The target is a bacterial 2,3,4,5-tetrahydropyridine-2,6-dicarboxylate N-succinyltransferase, an enzyme of lysine biosynthesis. The sequence used may cover only part of the protein.

Target sequence: MVREDFNKAGFRYVPNAVIRKSAFVAKNAVVMPSFINIGAYVDEGTMVDTWATVGSCAQIGKNVHLSGGVGIGGVLEPLQASPTIIEDNCFIGARSEIVEGVIVEQNSVISMGVYMVKVRGYMIEKKMR

Starting antibody Fv: VH: EVQLVESGGGLVQPGGSLRLSCAASGFPDDNYSIHWVRQAPGKGLEWIGEIIVSKGKTNVHEKFKDRFTISVDKAKNSAYLQMNSLRAEDTAVYYCTREDLNDVLNFGLDVWGQGTLVTVSS VL: DIQLTQSPSSLSASVGDRVTITCRASESVSINGIQLLQWYQQKPGKAPKLLIYAASILESGVPSRFSGSGSGTDFTLTISSLQPEDFATYYCQQAKSYITFGQGTKLEIK

In silico complex, binder last:
């Protein structure tokens, strides 16, 4: 199910963005053609750029930039106890993947083309080739 | 040709210390991690820890954190394993080995040194 | 730590035989659809050699008679036609929660 009451939500929306009904998008966010899944939270001033995907229950902080083609992992398959979290003021470079359950700490800059995963108890950034 | 070469093994008394070196050569960039893995005589493989060479970020198994430290010297293209308070059960061949961070599918250890023997004996 | 149990612990086989070794993990070694499960070959006095990563992908330079399969917790290494140079010990290894290795499978050629 898609959200249809965009004009009253206080965020900017461009045609062909899909926001699932239970997702929340705060005021002054900008949503380009992209996908925001069930239970996701997108806070104030955040840019969800073209073809970005915000996975289920992912929590996106204030003034985050999710560059074009970025994937933010969800929690629904398999079911996860820990949502993916992008804290305030992060910049996620184009075509990067933030794997489910990862926490990107505030004020981080993630390069383009990065696969960010938590393995062996800590974060590893692998380059996509 | 990519290579890892361990050195610094030898005979040491219980309670002693030893620093192993892992010299890297022939790698096209610094986008890899170095892991230390040991093998007691006639036994299987045991992971000790790793270091991301470009960032100096380490991850050491809880079993070893109090006694073992991993470091890198980028100018010398070398990683180190500092071992303190050595015990008889630390007797093993110690390998350094690489994980390539340029490959999102490959979490394997694809380059290995020849190993260096550490013997902890009275 | 994730425990890896290999079966059998040792086996003896003839040249040309098809050999299967299993590895069972105490919990899933999958992240985002990627199986963090590797196979290694080790000959006496030598360092291990990576054969297979991501459960099923052959490392460069490894003969095509080697293959891997499985997902989650149950994995298999197969040698389709055993050669004399395949005498070795084989280890599975996971990289999801620290790194652990299976106890090894010693393969002897008759």
């Amino acid at each position: 199910m898609v959200r249809e009451d965009f004009n009253k939500a206080g965020f900017r929306y461009v045609p062909n963005a899909v926001i699932r009904k239970s997702a929340f998008v705060a005021k002054n966010a900008v949503v380009m053609p992209s996908f925001i899944n069930i239970g996701a939270y997108v806070d104030e001033g955040t840019m969800v750029d073209t073809w970005a995907t915000v996975g289920s229950c992912a929590q996106i902080g204030k003034n985050v930039h999710l560059s074009g083609g970025v994937g933010i992992g969800g929690v629904l398959e398999p079911l996860q106890a820990s949502p993916t979290i992008i804290e305030d003021n992060c910049f996620i470079g184009a075509r990067s993947e933030i794997v489910e359950g990862v926490i990107v700490e505030q004020n981080s800059v993630i390069s383009m083309g990065v696969y960010m995963v938590k393995v062996r108890g800590y974060m590893i950034e692998k380059k996509m080739r | 040709e990519v290579q890892l070469v361990e050195s610094g093994g030898g005979l040491v008394q219980p309670g002693g210390s030893l620093r192993l070196s892992c010299a890297a050569s022939g790698f096209p960039d610094d986008n890899y991690s170095i892991h230390w893995v040991r093998q007691a005589p006639g036994k299987g493989l045991e992971w000790i820890g790793e270091i991301i060479v470009s960032k100096g970020k380490t991850n050491v198994h809880e079993k070893f954190k109090d006694r073992f430290t991993i470091s890198v010297d980028k100018a010398k293209n070398s990683a180190y394993l500092q071992m303190n308070s050595l015990r008889a059960e630390d007797t093993a061949v110690y390998y350094c080995t690489r994980e390539d961070l340029n490959d999102v599918l490959n979490f394997g250890l694809d380059v290995w040194g020849q190993g260096t023997l550490v013997t902890v004996s009275s | 730590d994730i425990q890896l149990t290999q079966s059998p612990s040792s086996l003896s086989a003839s040249v040309g035989d098809r050999v299967t070794i299993t590895c069972r993990a105490s919990e899933s070694v999958s992240i985002n659809g990627i199986q963090l499960l590797q196979w290694y070959q080790q000959k006496p006095g030598k360092a291990p050699k990576l054969l297979i990563y991501a459960a099923s992908i052959l490392e460069s330079g490894v003969p095509s008679r080697f293959s891997g399969s499985g997902s989650g917790t149950d994995f298999t290494l197969t040698i389709s036609s055993l050669q004399p140079e395949d005498f070795a010990t084989y280890y599975c290894q996971q990289a999801k929660s620290y790194i652990t290795f299976g106890q090894g499978t010693k393969l002897e050629i008759k």

The site consists mainly of the strands and loops between Y115 and R129, together with V99 in another loop. Antibody residues carry H: for the heavy chain or L: for the light chain, target residues have no prefix, and numbering is sequential along each chain.

All structures and binding effects described here come from a prediction model, not from experiments. Each design is made from, and compared with, the best one so far, called the parent.

Q: What does L:K96->L do in CDR-L3?

A: Predicted affinity increases, and this design becomes the parent. Both residues form a backbone-to-backbone hydrogen bond with R120. The gains appear elsewhere, as L:I31 now rests against V99 and L:Y98 against R120. Removing a positive charge near an arginine may help the loops settle.

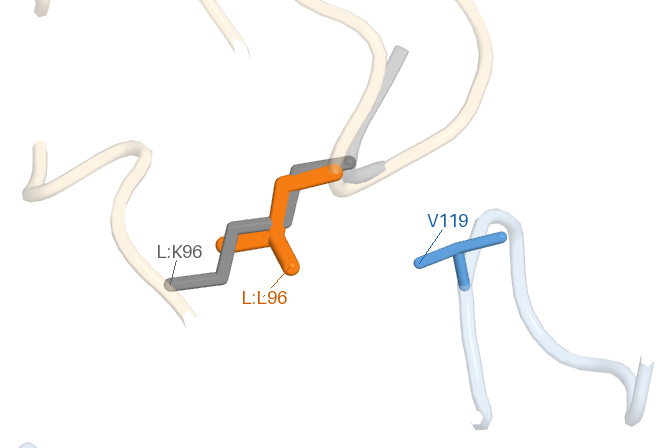
L:K96->L beside V119, with the old side chain gray, the new one orange and the target blue. The close-ups each come from a single predicted structure, whose polar contacts are dashed; the discussion ignores those that don't recur across predictions.

Q: What about L:L96->G at the same position?

A: The modelled interface deteriorates sharply. The parent's backbone bond to R120 needs no side chain, yet the variant has no reliable bound pose. Glycine may leave this part of the loop too flexible.

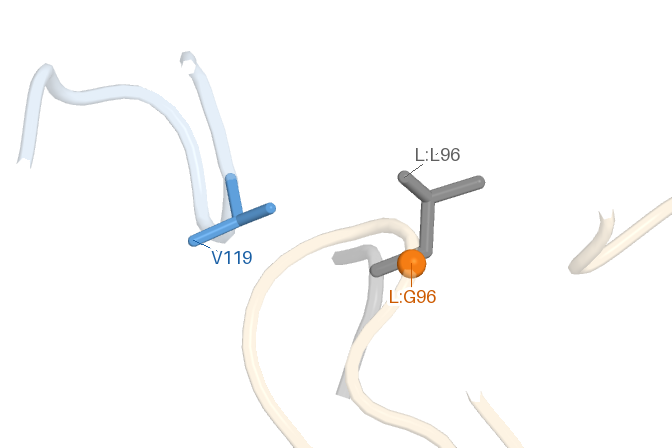
L:L96->G near V119, overlaid on the parent's pose.

Q: How do H:L101->I and H:N102->D fare together in CDR-H3?

A: Predicted binding is much weaker. In the parent, H:L101 lies against K126 and pairs its backbone with that of K127, which H:N102 only grazes. The variant cannot be placed with confidence. Isoleucine's branching near the backbone or the added charge could be responsible.

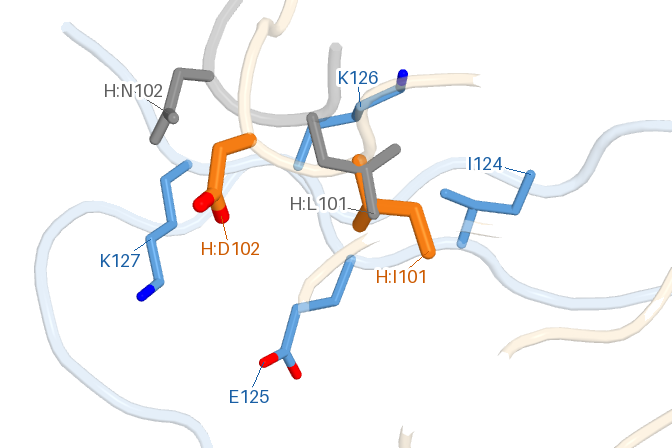
H:L101->I and H:N102->D with target residues I124 to K127.

Q: What follows from H:D103->S with H:F107->V, also in CDR-H3?

A: The predicted effect is strongly negative, and no dependable pose emerges. In the parent, H:D103 hydrogen-bonds to K126 through its backbone, while H:F107 covers V117, V119 and K126. Valine is plausibly too small to span that patch, though the serine may also contribute.

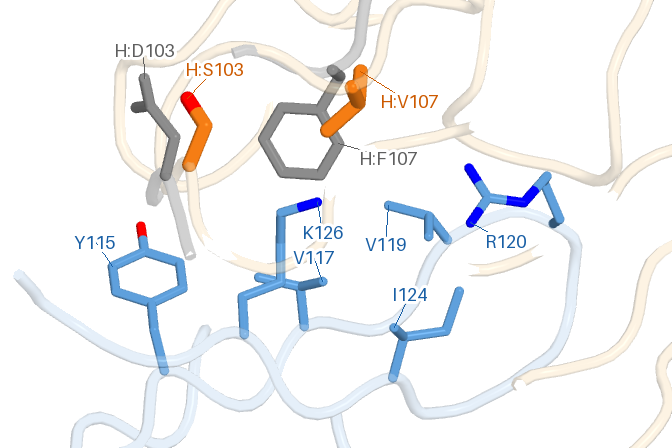
H:D103->S and H:F107->V with target residues including V117, V119 and K126.

Q: What happens with H:E99->R in CDR-H3 and L:N32->Q in CDR-L1?

A: Predicted affinity decreases greatly, leaving the binding mode uncertain. The parent's H:E99 forms salt bridges with R120 and K126, and L:N32 touches V99 and hydrogen-bonds to E100 and Y115. An arginine facing two positive residues would probably be repelled, but this pairing does not isolate that effect.

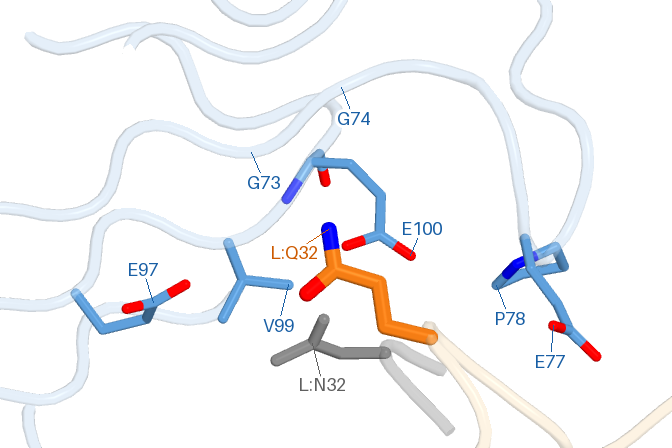
L:N32->Q near E97, V99 and E100, overlaid on the parent's pose.

Q: How does CDR-L3 respond to L:I99->Y?

A: The modelled interface deteriorates severely. Isoleucine sits against R120, whereas the tyrosine variant yields no trustworthy pose. The space beside this arginine may call for a compact, nonpolar side chain.

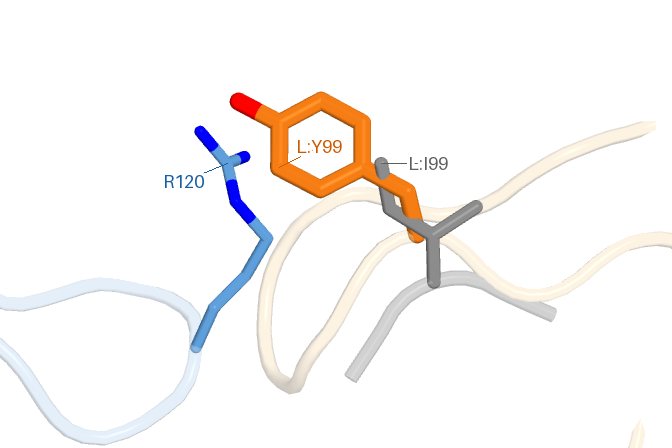
L:I99->Y beside R120, overlaid on the parent's pose.

Q: What does L:N32->R do by itself?

A: Predicted binding is about the same, so the parent stays. Asparagine's contact with V99 and its hydrogen bonds to E100 and Y115 give way to salt bridges with E97 and E100, plus packing against E100. Arginine suits these acidic neighbours, but the gains seem only to offset the losses.

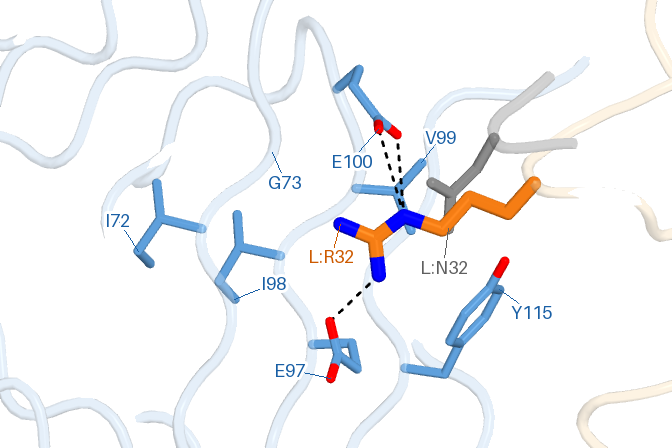
L:N32->R among target residues including E97, V99, E100 and Y115.

Q: What comes of H:I52->D with H:K57->I in CDR-H2?

A: The predicted effect is roughly neutral, and neither change is kept. Both original residues lie against Y122, and H:K57 also hydrogen-bonds to the M123 backbone. Afterwards H:I57 still touches Y122, but H:D52 makes no consistent contact. The lost contacts appear dispensable, at least in this combination.

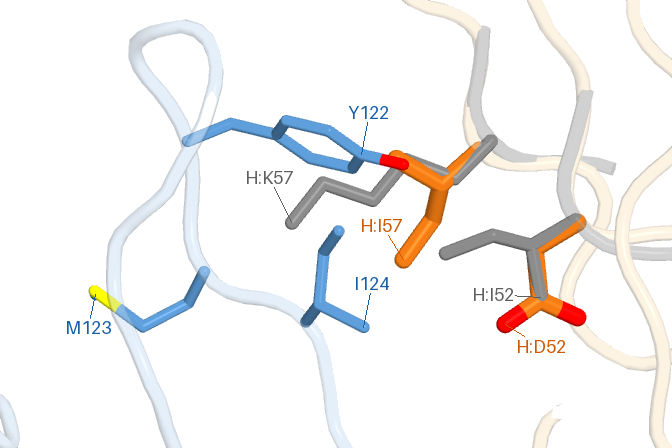
H:I52->D and H:K57->I with Y122, M123 and I124.

Q: And H:N59->S, in the same loop?

A: Predicted affinity decreases steeply. Like asparagine, serine hydrogen-bonds to the R120 backbone and touches Y122, so the contacts do not explain the loss.

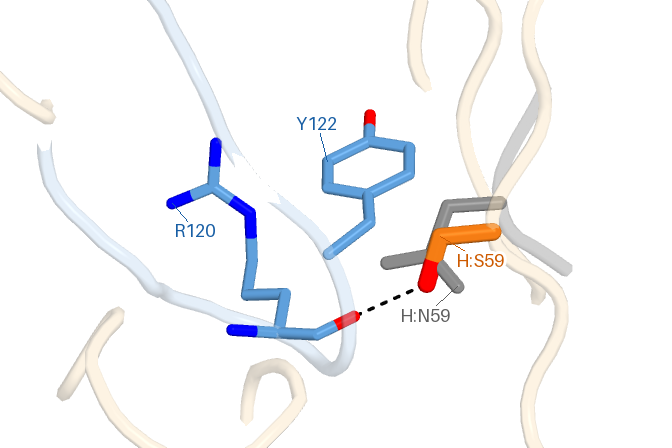
H:N59->S beside R120 and Y122.

Q: What is the result of combining H:I52->M with H:L101->D?

A: Predicted binding is weaker. Methionine only skims Y122 through E125, where isoleucine sits against Y122. H:D101 keeps the backbone bond with K127 and swaps leucine's packing on K126 for a salt bridge, while H:D103 loses its backbone bond to K126. The new charge pair may not repay these losses, although the two changes cannot be judged separately.

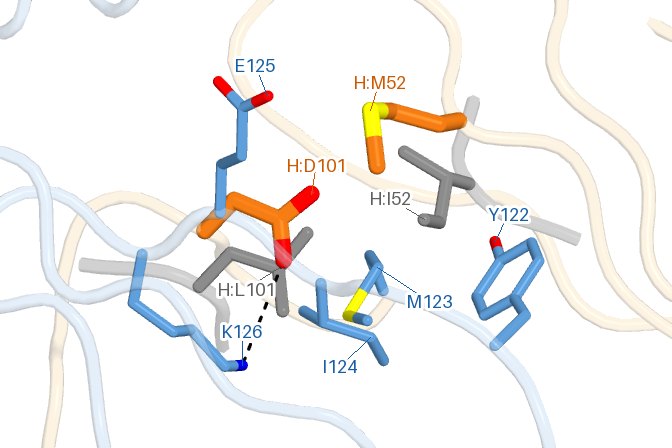
H:I52->M and H:L101->D with target residues Y122 to K126.

Q: How does L:Y98->W fare in CDR-L3?

A: The predicted effect is negative. Tyrosine lies against R120, but tryptophan hardly reaches it. The larger ring system probably cannot take up the same position along the arginine.

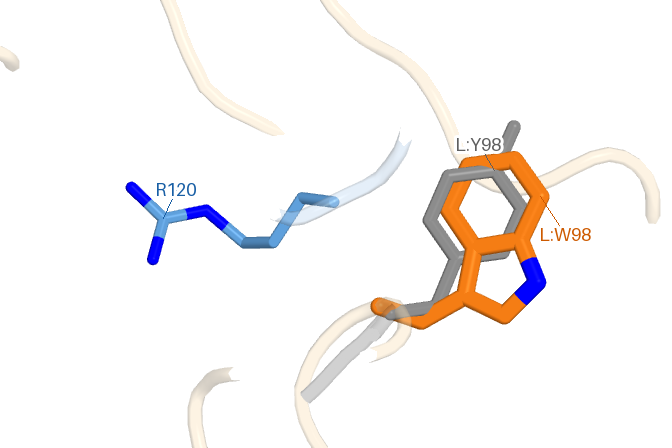
L:Y98->W beside R120.

Q: What does L:I31->F do in CDR-L1?

A: The modelled interface deteriorates markedly, and the antibody's placement becomes uncertain. In the parent, isoleucine fits against V99 and V117. Phenylalanine is also hydrophobic, so the likely problem is the size and shape of its rigid ring.

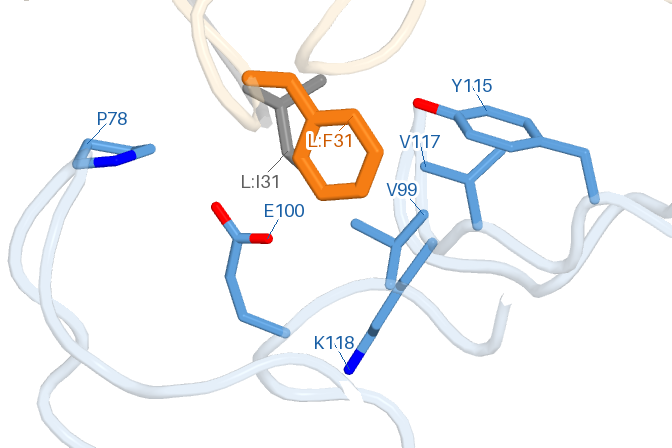
L:I31->F near V99, Y115 and V117, overlaid on the parent's pose.

Q: What happens with L:I99->Q?

A: Predicted binding is far weaker. Glutamine touches R120 as isoleucine does, but the neighbouring L:Y98 loses its contact with that arginine. Together with the tyrosine result, this suggests that a compact aliphatic residue helps organize the packing around R120.

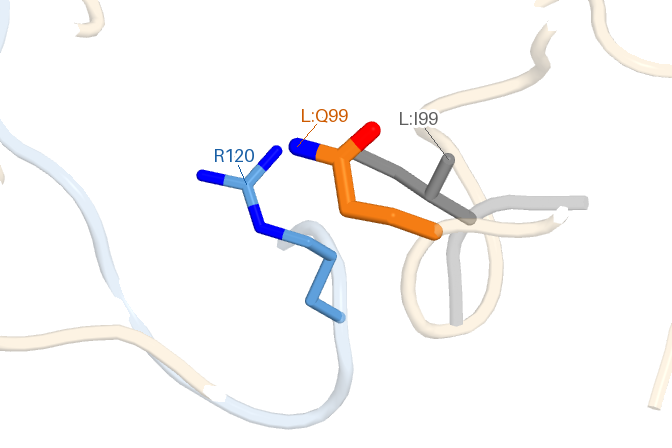
L:I99->Q beside R120.

Q: What is the effect of H:E50->I in CDR-H2?

A: There is a large decrease in predicted affinity, with no convincing bound pose. The glutamate forms a salt bridge with R120 and both touches and hydrogen-bonds to Y122. Isoleucine's side chain can supply neither polar interaction, which probably accounts for the loss.

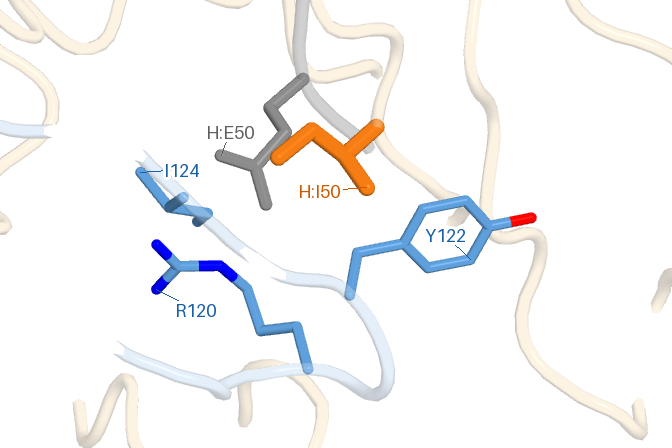
H:E50->I with R120, Y122 and I124.

Q: How do H:V104->Q in CDR-H3 and L:N32->D in CDR-L1 fare together?

A: The modelled interface improves, and both changes pass into the new parent. H:V104 touches Y115, K126 and M128. Glutamine retains the Y115 and M128 contacts and adds hydrogen bonds to the backbones of K127 and R129, the first through its own backbone.

L:D32 keeps asparagine's V99 contact and Y115 hydrogen bond, but loses the bond to E100 and sits near the like charge of E97. The H:D103 bond to K126 and the L:Y98 contact with R120 also disappear. Glutamine's longer, polar reach may outweigh these costs, but neither change is tested alone.

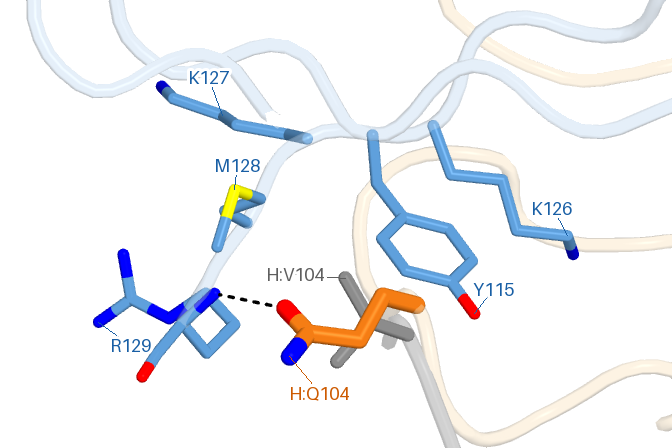
H:V104->Q with Y115 and target residues K126 to R129.

Q: What does L:S97->G do in CDR-L3?

A: Predicted binding is stronger, and the change is kept. Serine and glycine both only brush R120, but L:Y98 regains its contact with it. Glycine may permit a backbone shape here that brings the tyrosine back into place.

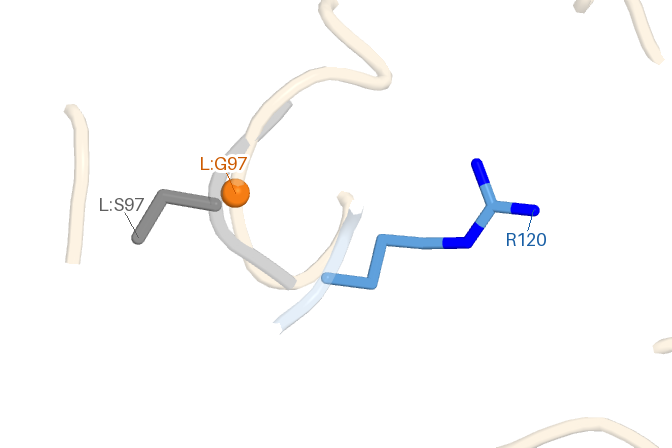
L:S97->G beside R120.

The best design carries L:K96->L, H:V104->Q, L:N32->D and L:S97->G. Its predicted binding is much stronger than that of the starting antibody, and its interface is modelled with confidence.

Final sequence: VH: EVQLVESGGGLVQPGGSLRLSCAASGFPDDNYSIHWVRQAPGKGLEWIGEIIVSKGKTNVHEKFKDRFTISVDKAKNSAYLQMNSLRAEDTAVYYCTREDLNDQLNFGLDVWGQGTLVTVSS VL: DIQLTQSPSSLSASVGDRVTITCRASESVSIDGIQLLQWYQQKPGKAPKLLIYAASILESGVPSRFSGSGSGTDFTLTISSLQPEDFATYYCQQALGYITFGQGTKLEIK

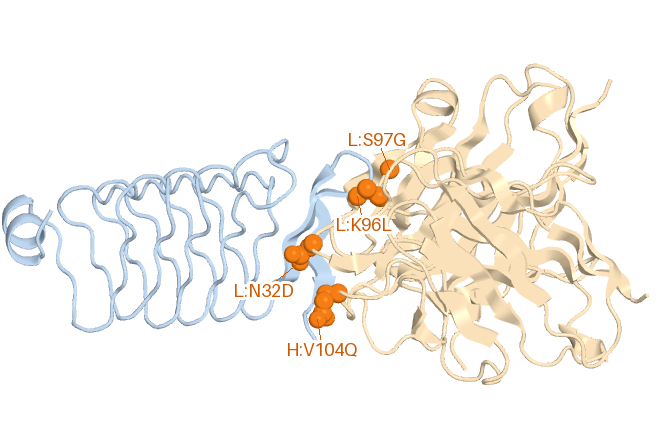
The whole final complex, with the target pale blue, the antibody pale orange and the side chains that differ from the start as orange spheres.

The predictions favor a binder that meets R120 and K126 with acidic side chains and surrounds them with close packing. H:E50 and H:E99 supply the salt bridges. H:W47, L:Y98 and the compact L:I99 lie against R120, while the backbones of L:A95 and L:L96 hydrogen-bond to it. H:L101 and the aromatic H:F107 cover K126. CDR-H2 holds Y122, with asparagine preferred over serine at H:59.

The hydrophobic patch of V99, Y115 and V117 is met by aliphatic L:I31 and L:I34, alongside a more accommodating polar position at L:32. Aspartate there is favored in combination with glutamine at H:104, which reaches the R129 backbone. Glycine's value depends on its position, being favored at L:97 and strongly disfavored at L:96, where leucine does best of the residues tried.

The predictions argue against removing the acid at H:50, putting bulkier rings at L:31, L:98 or L:99, and making L:99 polar. Reversing the charge of H:E99, shrinking H:F107 and replacing H:L101 also look risky, though that evidence comes only from paired changes.